The target was a DUF2185 domain-containing protein from Myroides: MKIENEQENKAVITSRDIINGKSFISYVYYDEDGDWQFFDGETIKEQDAAVISIQQILTLDTSLRNLPEMEIDTCVTRNSVGDTWQIG

The starting binder was a nanobody, numbered here sequentially rather than by an antibody scheme: DVQLVESGGGLVQAGGSLGLSCAASGTLTSLGIVGWYRQAPGKQREMVATSLSRRTQNYADSAKGRFTISRDNAKNTVYLQMNSLKPEDTAVYYCNYIKYLWGDSYDNYWGQGTQVTVSS

The two are predicted to dock like this:
Amino acid sequence: MKIENEQENKAVITSRDIINGKSFISYVYYDEDGDWQFFDGETIKEQDAAVISIQQILTLDTSLRNLPEMEIDTCVTRNSVGDTWQIG
Amino acid sequence: DVQLVESGGGLVQAGGSLGLSCAASGTLTSLGIVGWYRQAPGKQREMVATSLSRRTQNYADSAKGRFTISRDNAKNTVYLQMNSLKPEDTAVYYCNYIKYLWGDSYDNYWGQGTQVTVSS
Repeated sequence: MKIENEQENKAVITSRDIINGKSFISYVYYDEDGDWQFFDGETIKEQDAAVISIQQILTLDTSLRNLPEMEIDTCVTRNSVGDTWQIG
Repeated sequence: DVQLVESGGGLVQAGGSLGLSCAASGTLTSLGIVGWYRQAPGKQREMVATSLSRRTQNYADSAKGRFTISRDNAKNTVYLQMNSLKPEDTAVYYCNYIKYLWGDSYDNYWGQGTQVTVSS
């Protein structure tokens, strides 16, 4: 799945720190249910999670359009905003 | 509205194993975190294990390597496999489900708890 082929109103999970610009997306998981997770690392805190739309996350970080074709249960990472995504 | 019912608690000798189950009356959505917490007498409730998905799981240090959280999507059921049990694992174990809503809003559901007692 390419992220730009998702419906714009599809719900995704991320963190408040990413929404507020305090950190950047370094971890993307297209999970076993075909849902998207966007975090600044592999560890999440339940109280930090938030749900927004595909349209909203793409507005927050346009570099997500450079994500590879994602298979179910596949994650990718990067070290900085300008880096290419690496399959993890 | 989601109701959670734990089962599988009981009395077990130290070194033994016990499997807990949590049946949900409603659908556990993929944008929600399931978890197991425990509370021993006179102590605060503590996280044991949580899972958003297969790759997104947390374990308390006391549970790592001994306990495994899992989820059966077809049965709307959450499991906690507990191995190498110790007397300090004695507690009431609670199933938890956090259903995320839009933004940072969420609903938080708890079961009634199931007693686990580990004898020396």

The site combined a hydrophobic strand surface (Ala11, Ile13, Ala49, Val51) with polar side chains, notably Glu32, Asp33, Asp35, Gln37, Glu46 and Asp73. The binder's CDR1 lay against target Ala11, Ile13 and Asp33, its CDR2 gathered around Gln37, and its CDR3 ran along Val51 and reached Arg16. All structures and outcomes described here were computed predictions rather than measurements. Each variant was compared with the reference, the best design up to that point.

## Variant 1: position 52

Checked in silico, Leu52→His looked like a large downgrade. The leucine had nestled among target Ile13, Gln37, Phe39 and Ile44, whereas the variant could not be placed reliably on the target. A polar imidazole probably suited this largely hydrophobic patch poorly.

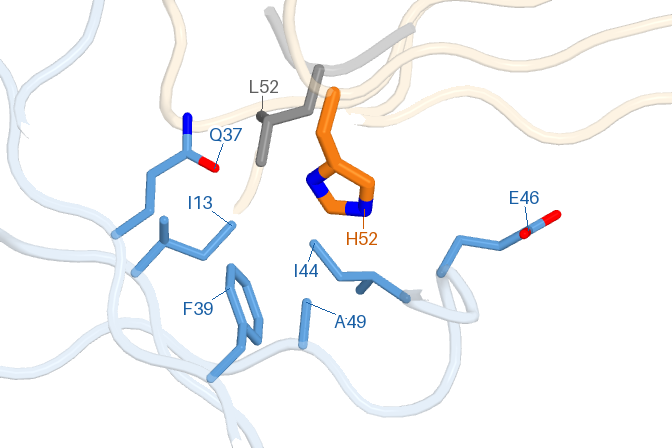
Leu52→His near target Ile13, Gln37, Phe39 and Ile44, with the old side chain gray, the new one orange and target residues blue. Throughout, dashed lines are the polar contacts of just the one model drawn; only those that persist from model to model count as bonds in the text.

## Variant 2: positions 102, 103 and 104

Edited by Trp102→Gln, Gly103→Phe and Asp104→Glu, the nanobody was predicted to bind less strongly. Trp102 had covered target Ala11, Val51, Ile52 and Ser53, but glutamine only grazed Val51. Phe103 kept the backbone hydrogen bond to target Val51, and Glu104 gained a salt bridge to Arg16. The lost tryptophan packing may have outweighed that gain.

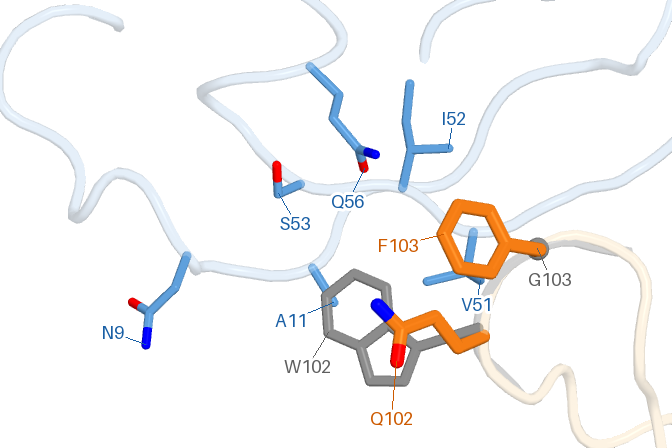
Trp102→Gln and Gly103→Phe beside target Ala11, Val51, Ile52 and Ser53.

## Variant 3: positions 50, 102 and 104

Thr50→Ser, Trp102→Phe and Asp104→Tyr left predicted affinity about unchanged. Ser50 still hydrogen-bonded to target Glu46, and Phe102 kept the tryptophan's partners except Ala11. Tyr104 lay against target Arg16, Ile19 and Ala50 and hydrogen-bonded to Asn20. Gains and losses may have cancelled, and the starting design remained the reference.

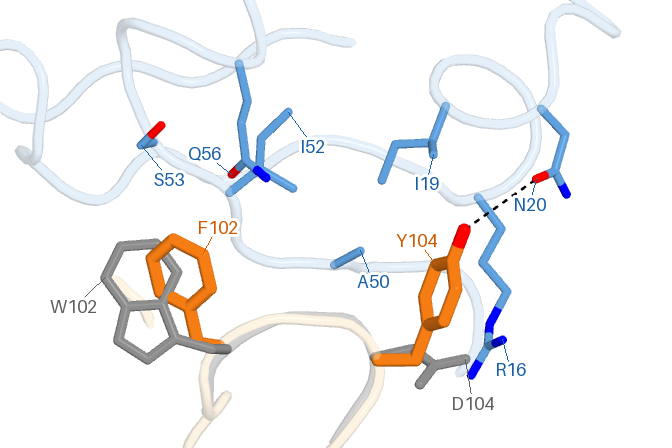
Trp102→Phe and Asp104→Tyr with target Arg16, Ile19, Asn20 and Ile52.

## Variant 4: positions 54, 100 and 101

In silico, Arg54→Lys, Tyr100→Leu and Leu101→Phe looked neutral, and they were not kept. Lys54 lacked the salt bridge to target Asp73, while Leu100 gave up Ile13 and the hydrogen bond to the Glu46 backbone. Phe101 stayed peripheral. Binder Arg55 gained a hydrogen bond to the target Asp73 backbone, but the contacts did not fully explain the tolerance.

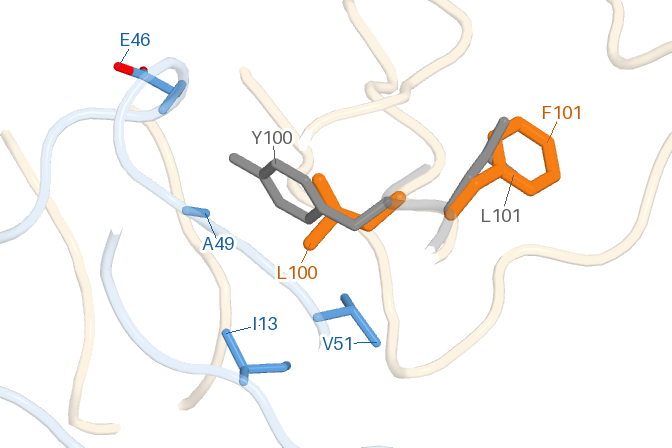
Tyr100→Leu and Leu101→Phe near target Ile13, Glu46, Ala49 and Val51.

## Variant 5: position 33

With Ile33→Ser, the nanobody was predicted to bind more strongly, and this became the reference. Isoleucine had pressed on target Glu46, which serine hardly reached. Binder Tyr100 now met Glu46 and binder Tyr106 met Gln47, although some contacts elsewhere lapsed. Since serine itself offered little contact, the benefit may have come from its neighbours settling differently.

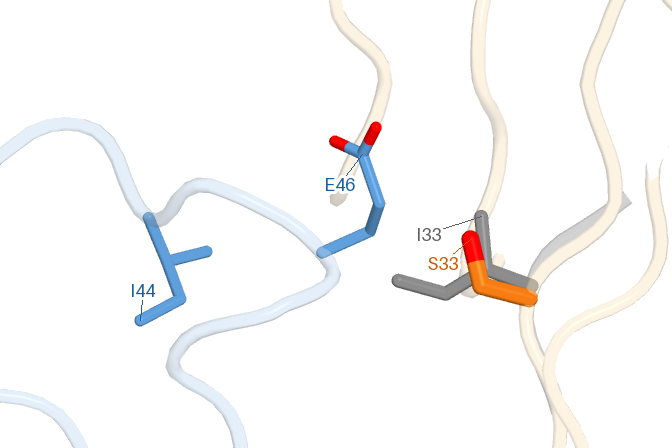
Ile33→Ser beside target Ile44 and Glu46.

## Variant 6: positions 55, 101 and 103

Arg55→Phe, Leu101→Asp and Gly103→Leu lowered predicted affinity sharply. Phe55 rested on target Tyr27, Tyr29 and Cys75 but forfeited the arginine's salt bridge and hydrogen bond to Asp73. Asp101 remained marginal, and Leu103 kept its backbone bond. Removing a positive charge and adding a negative one plausibly hurt at this acidic site, as might bulk at position 103.

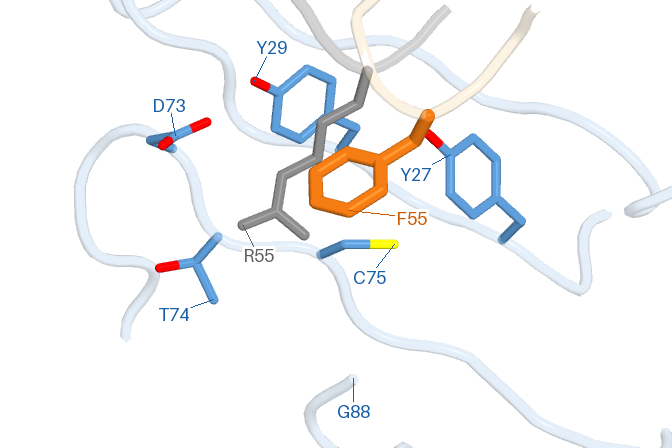
Arg55→Phe among target Tyr27, Tyr29, Asp73 and Cys75.

## Variant 7: positions 100, 103 and 106

When modelled, Tyr100→Phe, Gly103→Leu and Tyr106→Phe amounted to a large downgrade. Without their hydroxyls, residue 100 lost its hydrogen bond to the target Glu46 backbone and residue 106 left Gln47. Leu103 again kept its backbone bond. Variant 4 had tolerated losing the Tyr100 hydrogen bond, which cast some suspicion on the other edits without isolating either.

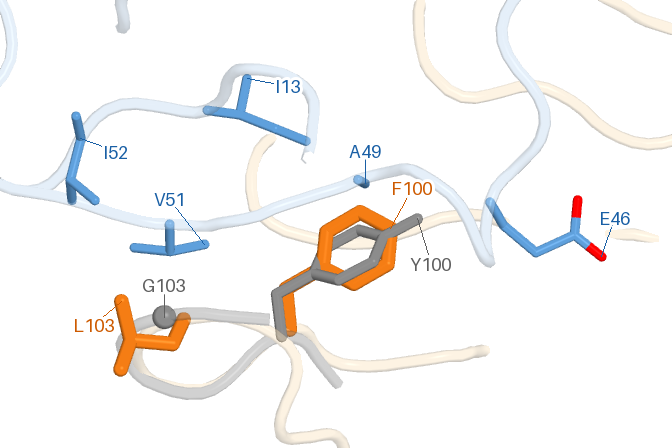
Tyr100→Phe and Gly103→Leu with target Ile13, Glu46, Ala49 and Val51.

## Variant 8: positions 30, 33 and 101

Edited by Ser30→Thr, Ser33→Trp and Leu101→Gly, the nanobody was expected to bind more strongly, and all three edits were carried forward. Trp33 spread across target Ile44, Glu46 and Ala49, where serine had scarcely made contact. Thr30 preserved the hydrogen bond to target Asp35, and Gly101 stayed at the margin. The broad indole surface was the likeliest contributor, though it was not tested alone.

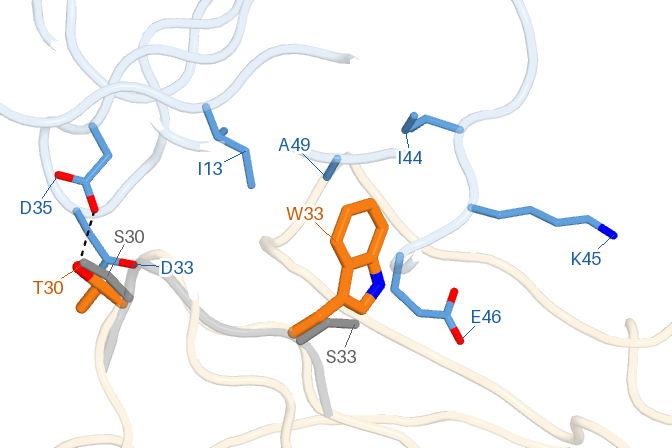
Ser30→Thr and Ser33→Trp with target Asp33, Asp35, Ile44, Glu46 and Ala49.

## Variant 9: position 54

Arg54→Ser kept computed affinity about level and was not adopted. The salt bridge to target Asp73 disappeared, but serine hydrogen-bonded to Tyr29 and Glu32 and retained the backbone bond to Glu32. Short polar contacts apparently could stand in for the ion pair.

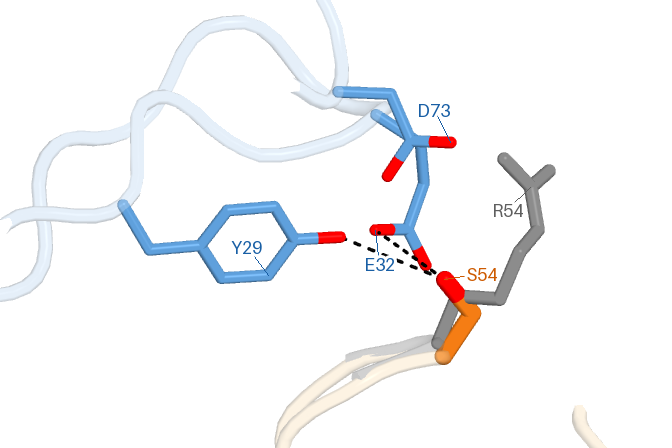
Arg54→Ser near target Tyr29, Glu32 and Asp73.

## Variant 10: position 101

Checked in silico, Gly101→Phe made little difference, so glycine stayed. Both residues merely brushed target Val51. Indifference to so large a change in size suggested that this side chain lay mostly outside the interface.

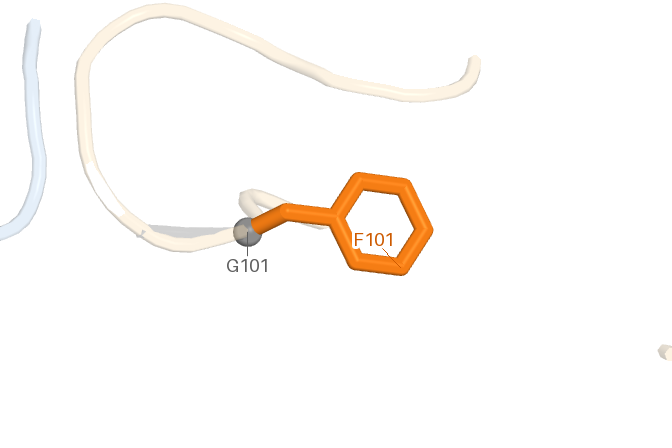
Gly101→Phe, with no target residue close enough to be drawn.

## Variant 11: positions 31, 56 and 103

With Leu31→Phe, Thr56→Trp and Gly103→Trp, the nanobody was predicted to bind far less strongly. Each ring reached more of the target: Phe31 added Val12 and Val51, Trp56 added Tyr27, Phe39 and Ile44, and Trp103 added Ile52 and Gln56. Hydrogen bonds from binder Thr30 to Asp35 and from Arg55 to Asp73 lapsed, though Thr30 found target Asp31 instead. The contacts did not explain so large a fall; crowding was one possibility.

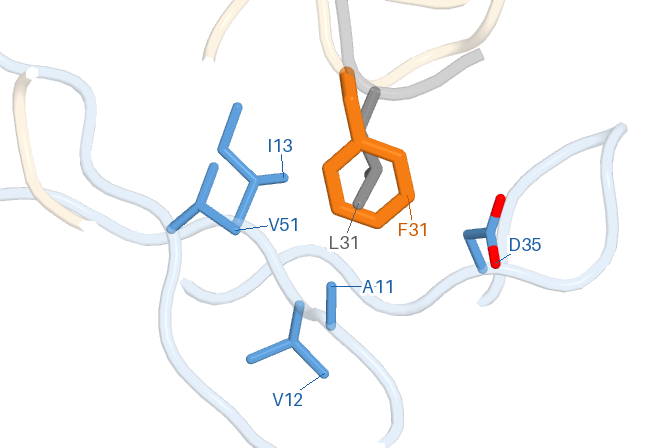
Leu31→Phe against target Ala11, Val12, Ile13, Asp35 and Val51.

## Variant 12: positions 52, 103 and 104

Leu52→Ser, Gly103→Ala and Asp104→His greatly lowered predicted affinity, and no dependable binding arrangement emerged. In the reference, Leu52 had contacted target Ile13 and Gln37, Gly103 had bonded to Val51, and Asp104 had paired with Arg16. The result echoed the earlier polar edit at position 52, although the other edits could have contributed.

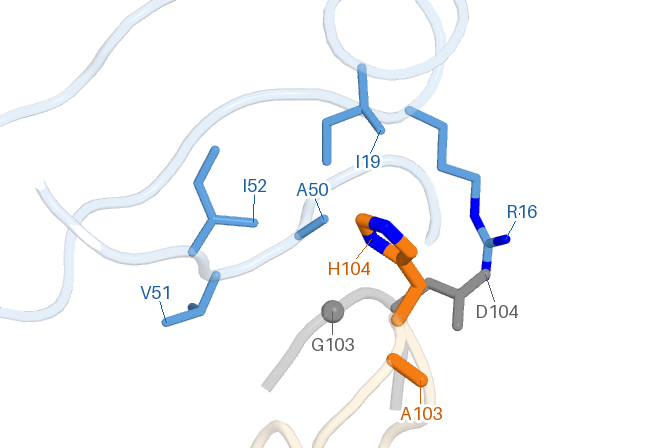
Asp104→His and Gly103→Ala, laid onto the reference pose, near target Arg16, Ile19 and Val51.

## Variant 13: positions 30, 50 and 52

In silico, Thr30→Ala, Thr50→Leu and Leu52→Phe looked like a severe downgrade. Ala30 lost the hydrogen bond to target Asp35, and neighbouring binder Leu31 came away from Ala11, Ile13 and Asp35. Leu50 and Phe52 kept their predecessors' partners. Either the missing hydroxyl or the added CDR2 bulk could have unseated CDR1.

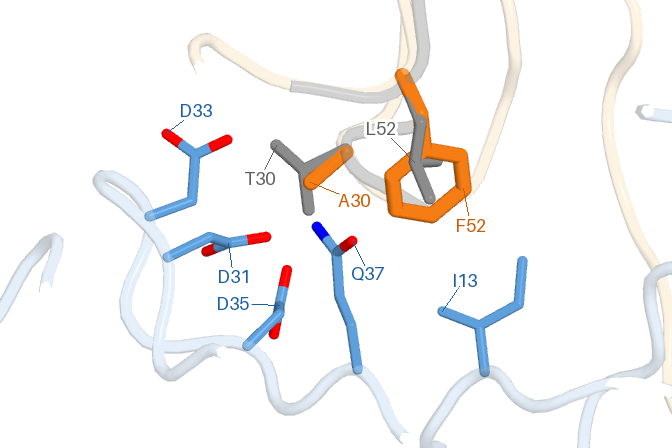
Leu52→Phe and Thr30→Ala with target Ile13, Asp33, Asp35 and Gln37.

## Variant 14: positions 30, 33 and 53

Edited by Thr30→Asn, Trp33→Tyr and Ser53→Val, the nanobody was expected to bind much less strongly. Its placement was too uncertain to assign contacts. Valine lacked the hydroxyl with which binder Ser53 had probably bonded to target Gln37, and the other edits altered the partners of target Asp35 and Glu46, so the cause remained unresolved.

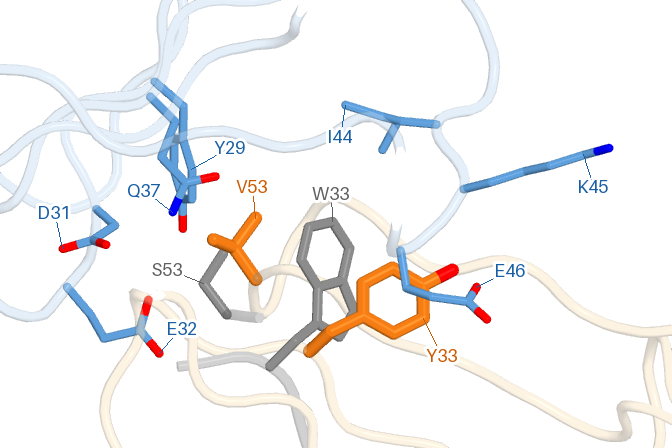
Trp33→Tyr and Ser53→Val with target Asp31, Gln37, Ile44 and Glu46.

## Variant 15: positions 98, 104 and 105

Ile98→Val, Asp104→Glu and Ser105→Asp raised predicted affinity and gave a new reference. Glu104 kept the salt bridge to target Arg16, adding a backbone hydrogen bond to it and a hydrogen bond to Asn20. Val98 still touched target Glu46, and residue 105 had no lasting contact before or after. Glutamate's longer reach plausibly helped, although the same edit had not rescued variant 2.

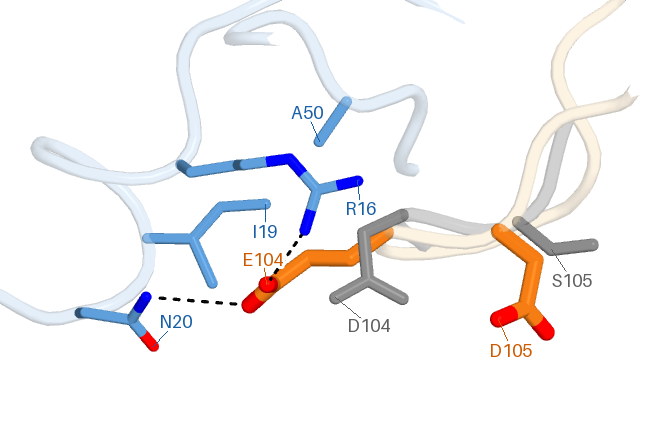
Asp104→Glu and Ser105→Asp near target Arg16, Ile19, Asn20 and Ala50.

## Variant 16: positions 31, 33 and 102

When modelled, Leu31→Ile, Trp33→Arg and Trp102→Gly looked like a large downgrade, and the binder shifted on the target. Ile31 kept the leucine's partners. Arg33 formed a salt bridge with target Glu46 but abandoned Ile44, Lys45 and Ala49, while Gly102 made no stable contact. The ion pair apparently could not replace the packing of both tryptophans.

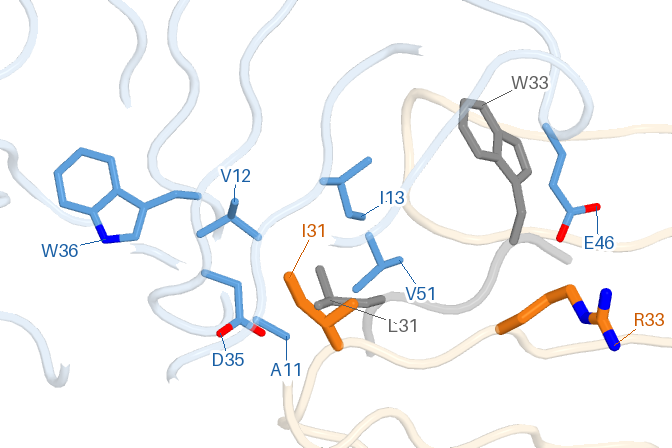
Leu31→Ile and Trp33→Arg with target Ala11, Ile13, Asp35 and Glu46.

## The resulting design

Variant 15 was the best overall and was predicted to bind far better than the start. It carried Ser30→Thr, Ile33→Trp (by way of serine), Ile98→Val, Leu101→Gly, Asp104→Glu and Ser105→Asp.

Its sequence was: DVQLVESGGGLVQAGGSLGLSCAASGTLTTLGWVGWYRQAPGKQREMVATSLSRRTQNYADSAKGRFTISRDNAKNTVYLQMNSLKPEDTAVYYCNYVKYGWGEDYDNYWGQGTQVTVSS

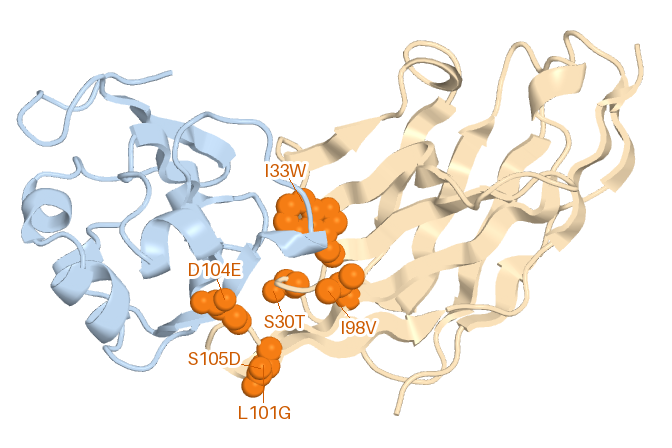
The final complex, with the target pale blue, the binder pale orange and side chains that differ from the start as orange spheres.

The predictions favoured a binder that covered the target's hydrophobic strands with Leu31, Leu52, Tyr100 and an aromatic residue at 102, and laid Trp33 over target Ile44, Glu46 and Ala49. Around this core they favoured small hydroxyl side chains at binder positions 30, 53 and 56 for target Asp35 and Gln37, arginine at 55 for Asp73, and glutamate at 104 for Arg16 and Asn20. Binder positions 54 and 101 were permissive.

Most of these preferences were inferred from combined edits, and the clearest single warning was against histidine in place of Leu52. The predictions also disfavoured variants that lost the ring at 102 or introduced several bulky aromatics together. Gly103, whose backbone paired with target Val51, seemed best left alone, since every variant that replaced it fared worse, albeit always alongside other edits.